# Fitting a minibinder to archaeal ribosomal protein eS24

The starting design is a helical minibinder of 90 residues, set against the archaeal small ribosomal subunit protein eS24.

Target sequence: MSVEKTEEKKEEKHTEEKKLRYEIVEEKRNEFFDRLEVKFIIHHELQPTPTREEVRKYFEALYNKPEGTVYVVKILSETGKGASHGLVHIYNSKDSADKYEAKHIILRNFPELKEGEQTG

Starting binder: GFHEYLRSQMSEEEFEEFLEFVRKVLEKKGLSEEEIEMILNMFRALYYGDDKEFYELAKIAEPYLSPEDYYNVMIARMMDLMEEYRKYKQ

Folding the sequences together gives this model.
Amino acid sequence: MSVEKTEEKKEEKHTEEKKLRYEIVEEKRNEFFDRLEVKFIIHHELQPTPTREEVRKYFEALYNKPEGTVYVVKILSETGKGASHGLVHIYNSKDSADKYEAKHIILRNFPELKEGEQTG
Amino acid sequence: GFHEYLRSQMSEEEFEEFLEFVRKVLEKKGLSEEEIEMILNMFRALYYGDDKEFYELAKIAEPYLSPEDYYNVMIARMMDLMEEYRKYKQ
């Protein structure tokens, strides 16, 4: 049903109006791999699960970390709940991330790397 | 494979010395005794080529990764520790 859209006016509708709410469930420091491991819940009632890029940008901003240090390990949606459970790795540095993150997780987060060499 | 490389780089006696170095490094980093013993057991499995033991430990340590993916990241971390160990012995 699109009844909510019929109430929306010609006012600005921004794709950046994310009605997502993040809840940090657990932070665990993993000094063996030089990273923070963060379990979280995204509440996204009546909205699609956010992309890995959207989640990375959220955590980059929240933890004041540069691009290339945050990786989404998983996002699992709860059918009928409007919530998803996730895990991110936040590395101390880009070098640690490049060394210690699983290759398939790197490629899921940055699929452009599969199409060719990294432009450096 | 990687266990063959490790055997070429370190005798069993040298490997035990390396493990003791790793224990001290990880204690200094604040890992628990249980976490440290798990890591050392995985390094032993790698050194002796005990794939079955490594896979069992990997499932406990990181259930969200395939054992092969975890194997590769453990190799990377172990190689960094081996380099640290070589510098320590200088």
């Amino acid at each position: 049903m699109s009844v909510e859209k019929t109430e929306e006016k010609k006012e600005e509708k921004h794709t950046e109006e994310k009605k997502l709410r993040y809840e940090i469930v657990e932070e665990k420091r993993n000094e063996f791999f030089d990273r923070l491991e963060v379990k979280f819940i995204i509440h996204h009632e009546l909205q699609p699960t956010p992309t890995r890029e959207e989640v990375r940008k959220y955590f980059e901003a929240l933890y004041n970390k540069p691009e290339g240090t945050v990786y989404v390990v998983k996002i699992l949606s709860e059918t009928g709940k409007g919530a998803s459970h996730g895990l991110v790795h936040i590395y101390n540095s880009k070098d640690s991330a490049d060394k210690y993150e699983a290759k398939h997780i790197i490629l899921r987060n940055f699929p452009e790397l599969k199409e060719g060499e990294q432009t450096g | 494979g990687f266990h063959e490389y490790l055997r070429s780089q370190m005798s069993e006696e040298e490997f035990e010395e390396f493990l003791e170095f790793v224990r001290k490094v990880l204690e200094k980093k604040g890992l628990s005794e249980e976490e440290i013993e798990m890591i050392l057991n995985m390094f032993r499995a790698l050194y002796y080529g005990d794939d079955k033991e490594f896979y069992e430990l990997a499932k406990i340590a990181e259930p969200y990764l395939s054992p092969e993916d975890y194997y590769n990241v453990m190799i990377a971390r172990m190689m960094d520790l081996m380099e640290e160990y070589r510098k320590y012995k200088q």

The binder's helix 5 lies along the target's Phe32 and Phe33 and the stretch from Lys99 to His104. Helices 2 and 3 also meet target Phe32, while a binder loop carrying Tyr64 reaches target Lys74 and Leu87. All structures and binding effects here, however plausible, are computed predictions and have not been measured.

Each round mutates the incumbent, the best design so far, and is judged against it. Mutated residues always belong to the binder, and the partners they touch belong to the target.

## Helix 5 and the loop before it

Round 1. Loop residue Tyr64 rests on target Lys74 and Leu87, and Tyr70 in helix 5 meets Phe33. What do Tyr64Leu and Tyr70His do together?

Prediction: Binding is greatly reduced. Leu64 keeps Lys74 but loses Leu87, and His70 has no lasting partner. The smaller side chains probably cover less of the target's nonpolar surface, though their effects cannot be separated.

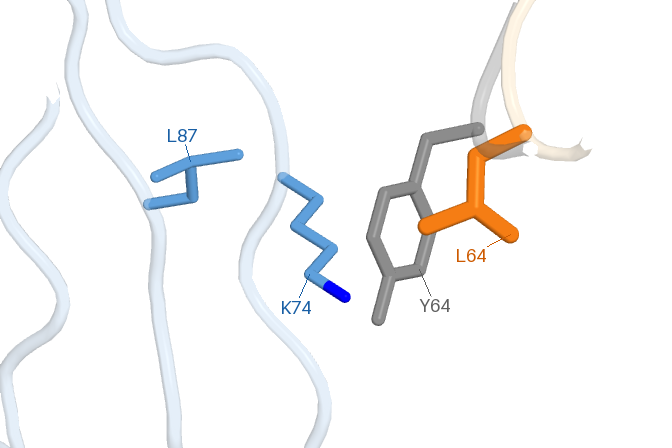
Tyr64Leu beside target Lys74 and Leu87, with the old side chain gray, the new one orange and target residues blue. In every panel, a dashed line is a polar contact in that particular model; the text follows the consensus of the predictions, so the two can differ.

Round 2. Leu65 in the loop touches target Ala102 and Ile105, while the binder's Val73 in helix 5 sits against Phe33, Tyr100 and Ala102. How does the design respond to Leu65Met and Val73Ala?

Prediction: Binding falls sharply, and the binder cannot be placed reliably. Alanine may leave a gap in the middle of the interface, and the more flexible methionine could also contribute.

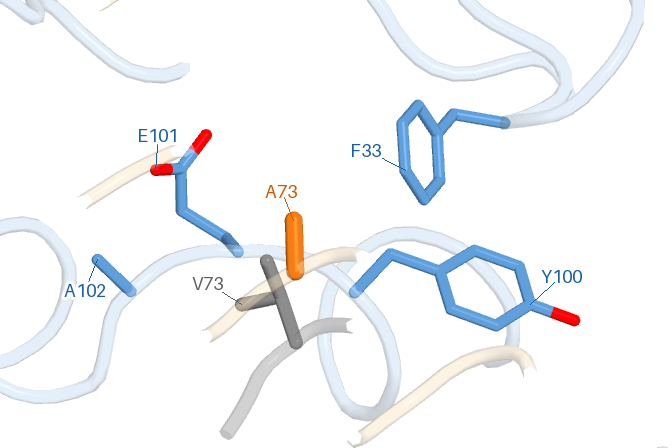
Val73Ala with target Phe33, Tyr100, Glu101 and Ala102.

Round 3. Leu46 in helix 3 has no regular partner. In helix 5, Asp69 touches target Ala102 and hydrogen-bonds to His104, and Val73 has the contacts just described. What follows from Leu46Met, Asp69His and Val73Tyr?

Prediction: Binding is greatly improved, and all three mutations enter the incumbent. Tyr73 lies against target Phe33, His89, Glu101 and Ala102 and hydrogen-bonds to Glu101. His69 rests on His104 and Ile105, while Met46 makes no steady contact.

Elsewhere, binder Tyr64 gains target Lys39 and a backbone hydrogen bond to Lys74, while Leu65 loses Ala102 and Met74 loses Phe33. A long aromatic side chain with a polar tip plausibly suits the mixed surface around position 73, but the gain belongs to the three mutations as a group.

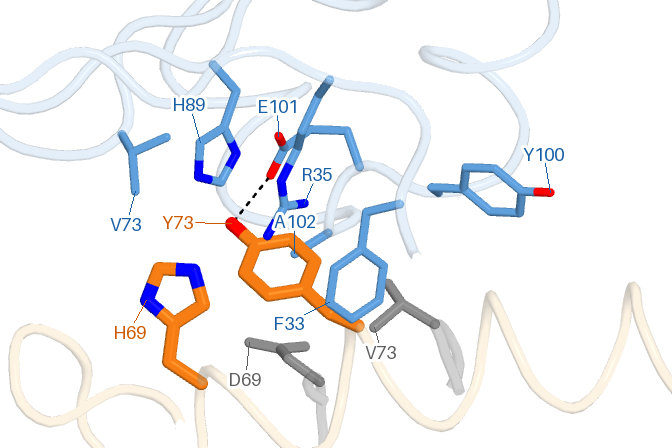
Val73Tyr and Asp69His among target Phe33, Arg35, Val73, His89, Tyr100, Glu101 and Ala102.

## The supporting helices and the edge near Ala102

Round 4. Ala45 in helix 3 has no consistent target contact, and Asn72 in helix 5 only grazes Ala102 and His104. Where do Ala45Glu and Asn72Leu take the design?

Prediction: A large reduction in binding results, with no dependable docking arrangement. The contacts do not explain it. One possibility is that a charged glutamate disturbs the binder's own fold.

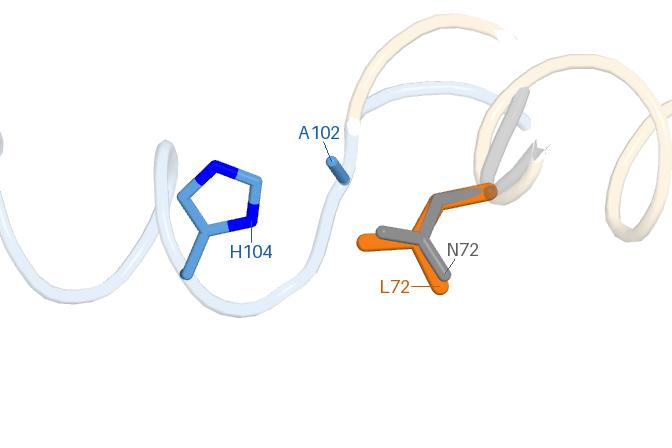
Asn72Leu near target Ala102 and His104, with the variant overlaid on the earlier design's pose.

Round 5. Leu26 in helix 2 touches target Phe32, and loop residue Leu31 touches Glu31. Tyr64 spans Lys39, Lys74 and Leu87. What is the effect of Leu26Trp, Leu31Val and Tyr64Thr?

Prediction: Binding is much reduced, and the binder's position becomes uncertain. Tryptophan may crowd Phe32, while threonine, like leucine earlier, probably cannot cover the surface that the Tyr64 ring does.

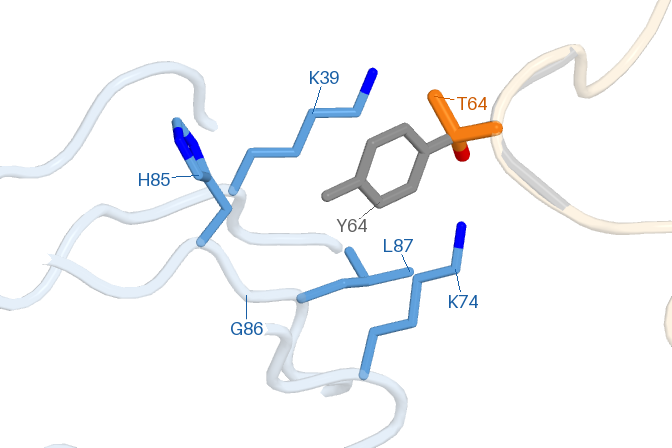
Tyr64Thr with target Lys39, Lys74, His85, Gly86 and Leu87, the variant overlaid on the earlier design's pose.

Round 6. Glu14 in helix 2 has no steady partner, His69 rests on target His104 and Ile105, and Asn72 skims Ala102 and His104. How do Glu14Asp, His69Asp and Asn72Gln compare with the incumbent?

Prediction: Binding is reduced. Asp69 recovers the hydrogen bond to His104 but gives up Ile105, Gln72 only brushes Ala102, and Asp14 finds no partner. This suggests that the ring's surface contact is worth more than that hydrogen bond, although position 69 does not change alone.

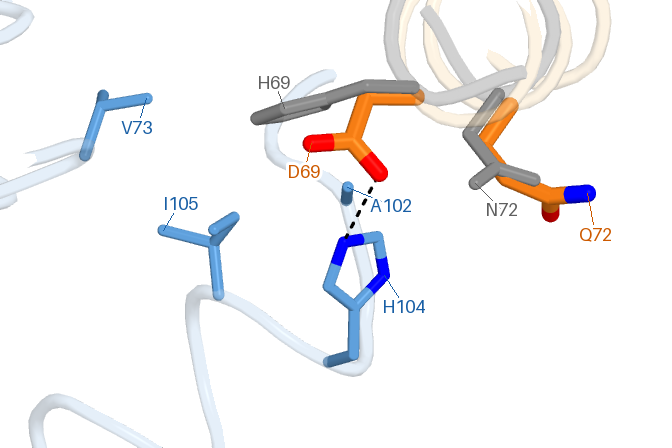
His69Asp and Asn72Gln with target Val73, Ala102, His104 and Ile105.

Round 7. Gly1, at the binder's amino terminus, has no steady contact, and Asn72 still just grazes target Ala102 and His104. What happens with Gly1Ser and Asn72Leu?

Prediction: Binding is improved, and both mutations are carried forward. Leu72 settles against Ala102, a natural pairing of nonpolar side chains. Ser1 makes no regular contact, so leucine is the likelier source of the gain. Its acceptance here also points to Ala45Glu as the trouble in round 4.

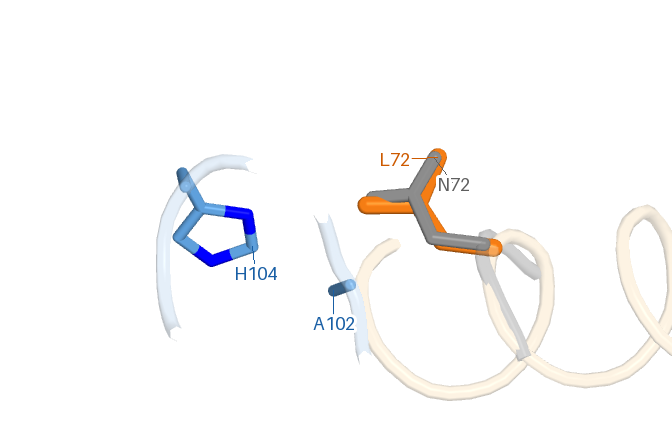
Asn72Leu beside target Ala102 and His104.

## Around the target's Phe32, Phe33 and Tyr100

Round 8. His69 meets target His104 and Ile105, and Tyr73 holds its site by Phe33 and Glu101. Arg77, also in helix 5, lies along Phe32, Phe33 and Tyr100, hydrogen-bonding to Tyr100 and the Phe32 backbone. What comes of His69Phe, Tyr73His and Arg77Glu?

Prediction: Binding drops steeply, leaving no trustworthy model of the complex. Glutamate cannot donate arginine's hydrogen bonds, and histidine lacks tyrosine's reach. Either could be responsible, and Phe69 cannot be judged separately.

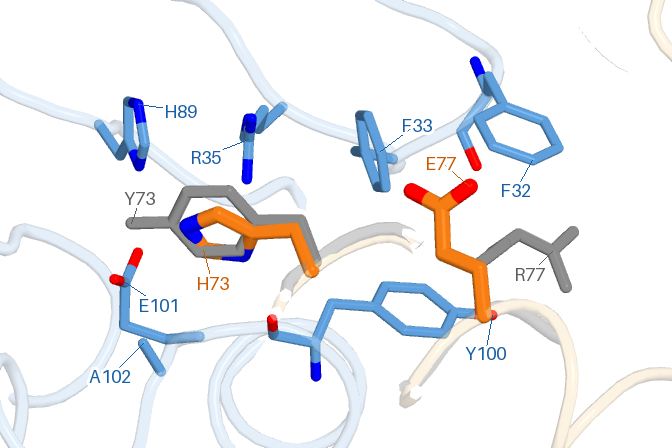
Tyr73His and Arg77Glu with target Phe32, Phe33, Arg35, His89, Tyr100, Glu101 and Ala102, the variant overlaid on the earlier design's pose.

Round 9. His69 touches target His104 and Ile105, and Tyr73 touches Phe33, His89, Glu101 and Ala102. How does the interface take His69Asp and Tyr73Pro?

Prediction: Binding is strongly reduced. Pro73 contacts Phe33 and Tyr100 but misses His89 and Glu101, and Asp69 only skims Ala102 and His104. Binder Tyr64 loses Lys39 and its backbone bond to Lys74, and Leu65 replaces Leu72 against Ala102.

Salt bridges form from binder Glu35 to target Lys28 and from Glu62 to Arg35, evidently without compensating. Proline probably costs both side-chain reach and helix stability.

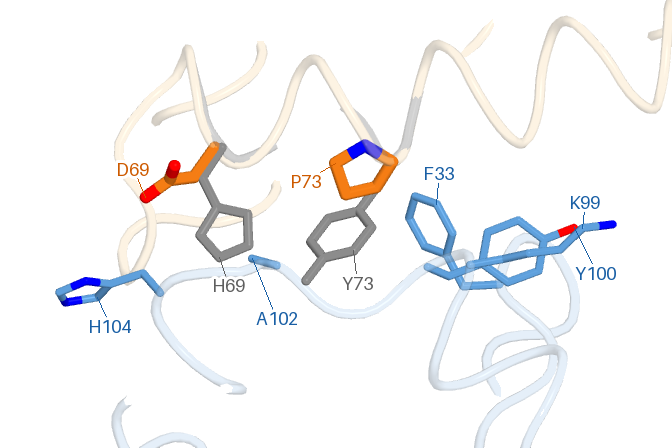
Tyr73Pro and His69Asp with target Phe33, Lys99, Tyr100, Ala102 and His104, the old binder overlaid on the new pose.

Round 10. Phe43 in helix 3 leans on target Phe32, and Ala61 in helix 4 lightly touches Lys28. What difference do Phe43Leu and Ala61Asn make?

Prediction: Binding is essentially unchanged, so the incumbent stays. Leu43 loses Phe32, and Asn61 remains marginal at Lys28. Binder Leu81 now meets Phe32 and Met74 meets Phe33, so other nonpolar side chains may make up for the missing ring.

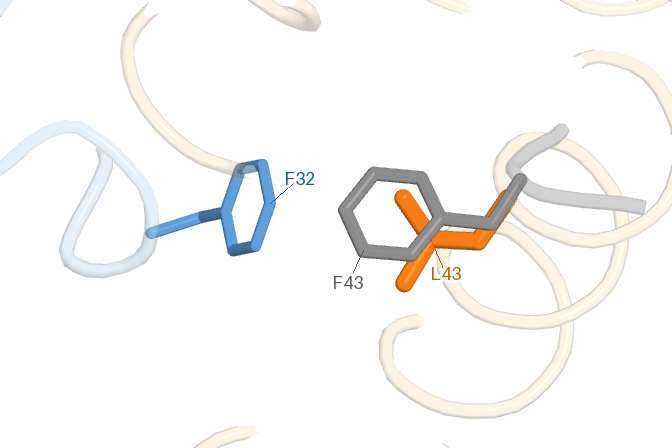
Phe43Leu beside target Phe32.

Round 11. Along helix 5, His69 rests on target His104 and Ile105, Tyr73 bonds to Glu101, and Ala76 touches Tyr100. What do His69Asp, Tyr73Ile and Ala76Val bring?

Prediction: The loss of binding is large. Asp69 hydrogen-bonds to His104, Val76 meets Lys99 and Tyr100, and Ile73 contacts Phe33, Tyr100 and Ala102, as the original valine did. Binder Tyr64 trades target Lys39 and Lys74 for target Val73 and a hydrogen bond to Arg35, which also forms a salt bridge with binder Glu62.

Isoleucine suits a helix, so the missing contacts with His89 and Glu101 may matter in their own right, alongside the loss of His69.

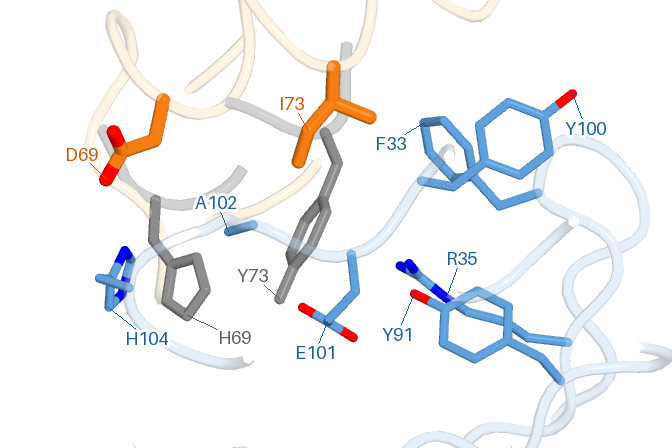
Tyr73Ile and His69Asp with target Phe33, Arg35, Tyr91, Tyr100, Glu101, Ala102 and His104.

## The rim and the helix 5 face

Round 12. Leu65 now only brushes target Val73 and Leu87, and Leu81 in helix 5 grazes Phe32. What is the result of Leu65Phe and Leu81Gln?

Prediction: Binding is greatly reduced, and no reliable placement emerges. Such light contacts do not account for the drop. The leucines may help shape the binder itself, or phenylalanine may crowd the loop.

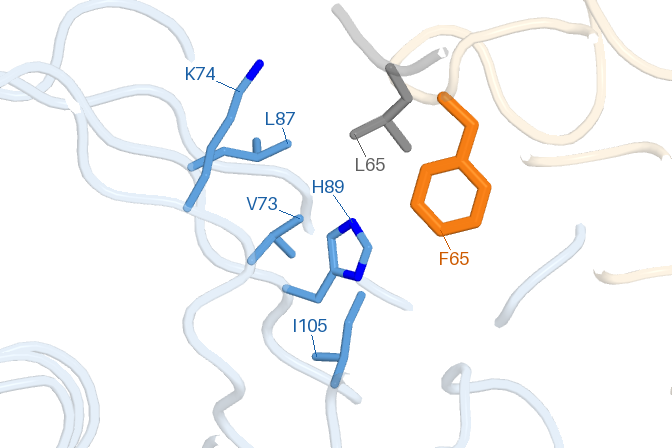
Leu65Phe with target Val73, Lys74, Leu87, His89 and Ile105.

Round 13. Lys52 in helix 4 has no lasting partner, Leu72 sits on target Ala102, and Tyr73 reaches from Phe33 to His89 and Glu101. How do Lys52Arg, Leu72Glu and Tyr73Pro fare?

Prediction: Binding declines markedly. Arg52 makes no steady contact, while Glu72 meets target Lys103 and hydrogen-bonds to its backbone. Pro73 touches Phe33, Tyr100 and Ala102. Binder His69 loses Ile105, Arg77 loses its hydrogen bond to Tyr100, and Asp80 no longer rests against that ring.

New links from binder His69 to His104, Glu62 to Arg35 and Met74 to Phe33 do not rescue the design. Proline, shared with round 9, is a likely contributor.

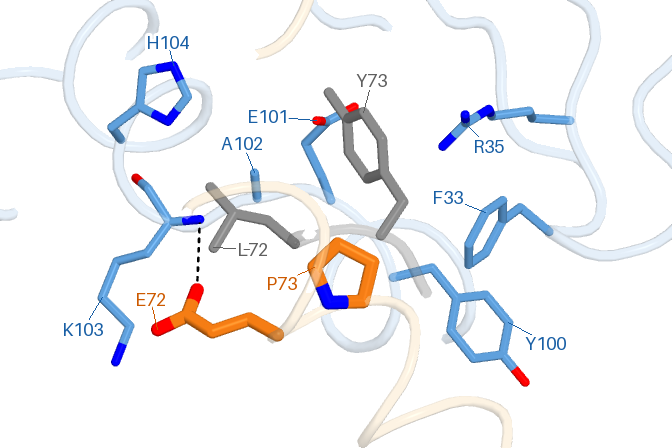
Tyr73Pro and Leu72Glu with target Phe33, Arg35, Tyr100, Glu101, Ala102, Lys103 and His104.

Round 14. Ala61 lightly touches target Lys28, and Arg77 both lies against and hydrogen-bonds to Phe32 and Tyr100, with Phe33 alongside. What happens under Ala61Val and Arg77Met?

Prediction: Binding is sharply reduced, with the docking left uncertain. Methionine offers a long nonpolar chain but, like glutamate, lacks arginine's hydrogen-bond donors and flat, positively charged tip. That tip probably matters among the target's rings, though Val61 may share the blame.

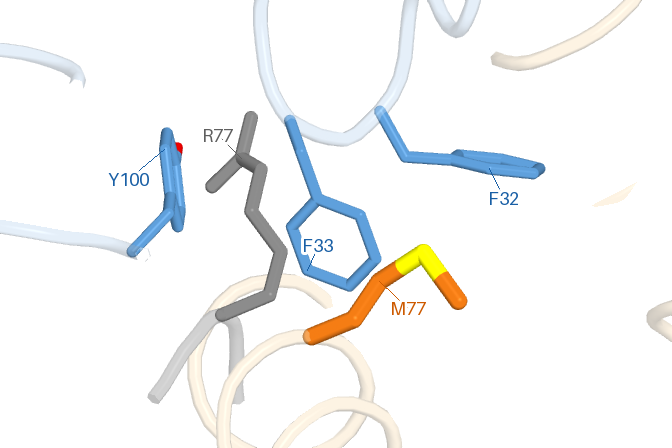
Arg77Met with target Phe32, Phe33 and Tyr100.

Round 15. Lys29 in helix 2 touches target Glu31. Tyr64 spans Lys39, Lys74 and Leu87, and Tyr73 hydrogen-bonds to Glu101. What is the effect of Lys29Leu, Tyr64Phe and Tyr73Phe?

Prediction: A large fall in binding follows, and the complex cannot be modelled with confidence. Both rings survive, but the hydroxyls go, as does a positive charge beside Glu31. Losing the bond to Glu101 is a plausible cause. Tyr64 bonds through its backbone, so the role of its hydroxyl is less clear.

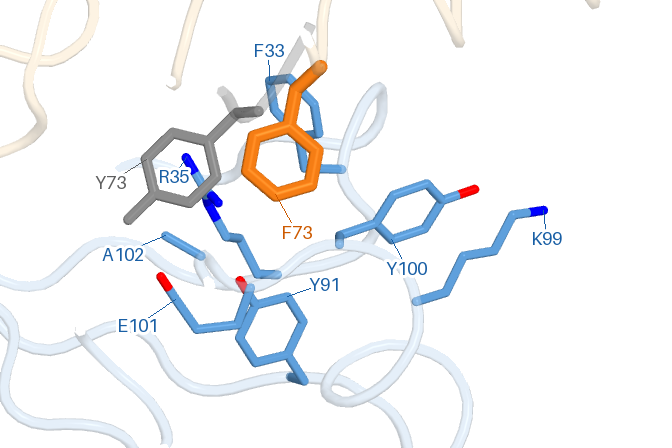
Tyr73Phe with target Phe33, Arg35, Tyr91, Lys99, Tyr100, Glu101 and Ala102, the variant overlaid on the earlier design's pose.

Round 16. Loop residue Glu62 lies near the similarly charged target Glu37, Tyr73 keeps its site by Phe33 and Glu101, and Ala76 touches Tyr100. What do Glu62Thr, Tyr73Ile and Ala76Trp do?

Prediction: Binding is heavily reduced, and the binder has no well-defined position. Any relief of charge repulsion appears to be outweighed. Isoleucine again removes tyrosine's reach, and tryptophan may be too bulky beside Tyr100.

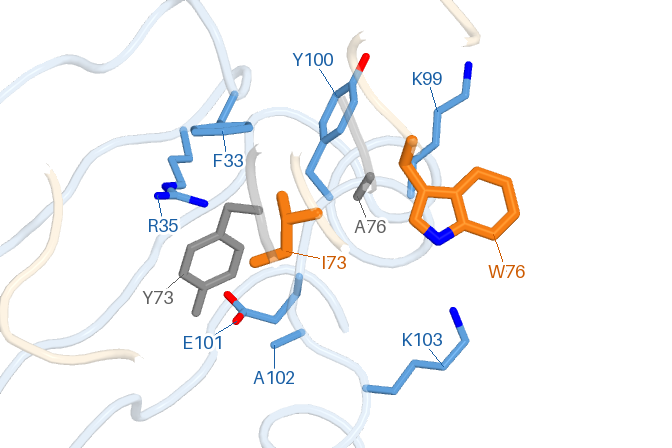
Tyr73Ile and Ala76Trp with target Phe33, Arg35, Lys99, Tyr100, Glu101, Ala102 and Lys103, the variant overlaid on the earlier design's pose.

## The whole interface

The best design comes from round 7 and carries Gly1Ser, Leu46Met, Asp69His, Asn72Leu and Val73Tyr. Its predicted binding is greatly improved over the start, and its interface is modelled with confidence.

Final binder: SFHEYLRSQMSEEEFEEFLEFVRKVLEKKGLSEEEIEMILNMFRAMYYGDDKEFYELAKIAEPYLSPEHYYLYMIARMMDLMEEYRKYKQ

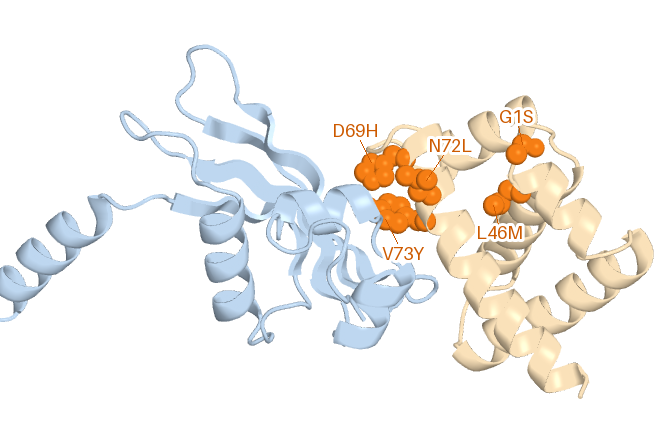
The final complex, with the target pale blue, the binder pale orange and side chains that differ from the start shown as orange spheres.

The predictions favor a binder whose helix 5 covers the target's Phe32, Phe33 and the stretch from Lys99 to Ile105. They favor tyrosine at binder position 73, reaching His89 and bonding to Glu101, and arginine at 77, bonding to Tyr100 and the Phe32 backbone. Around these, the preferred side chains are histidine at 69 against His104 and Ile105, nonpolar leucine at 72 on Ala102, and small alanine at 76. Binder Asp80, never varied, forms a salt bridge with target Lys99.

The predictions also favor keeping binder Tyr64 across target Lys39, Lys74 and Leu87, Tyr70 on Phe33, and nonpolar cover for Phe32, where the Phe43 ring appears replaceable. They weigh against proline or shorter side chains at 73, replacing Tyr64 or Arg77, glutamate at 45, and giving up close surface contact for salt bridges at the rim. Because every round combines mutations, these preferences for individual positions remain inferences.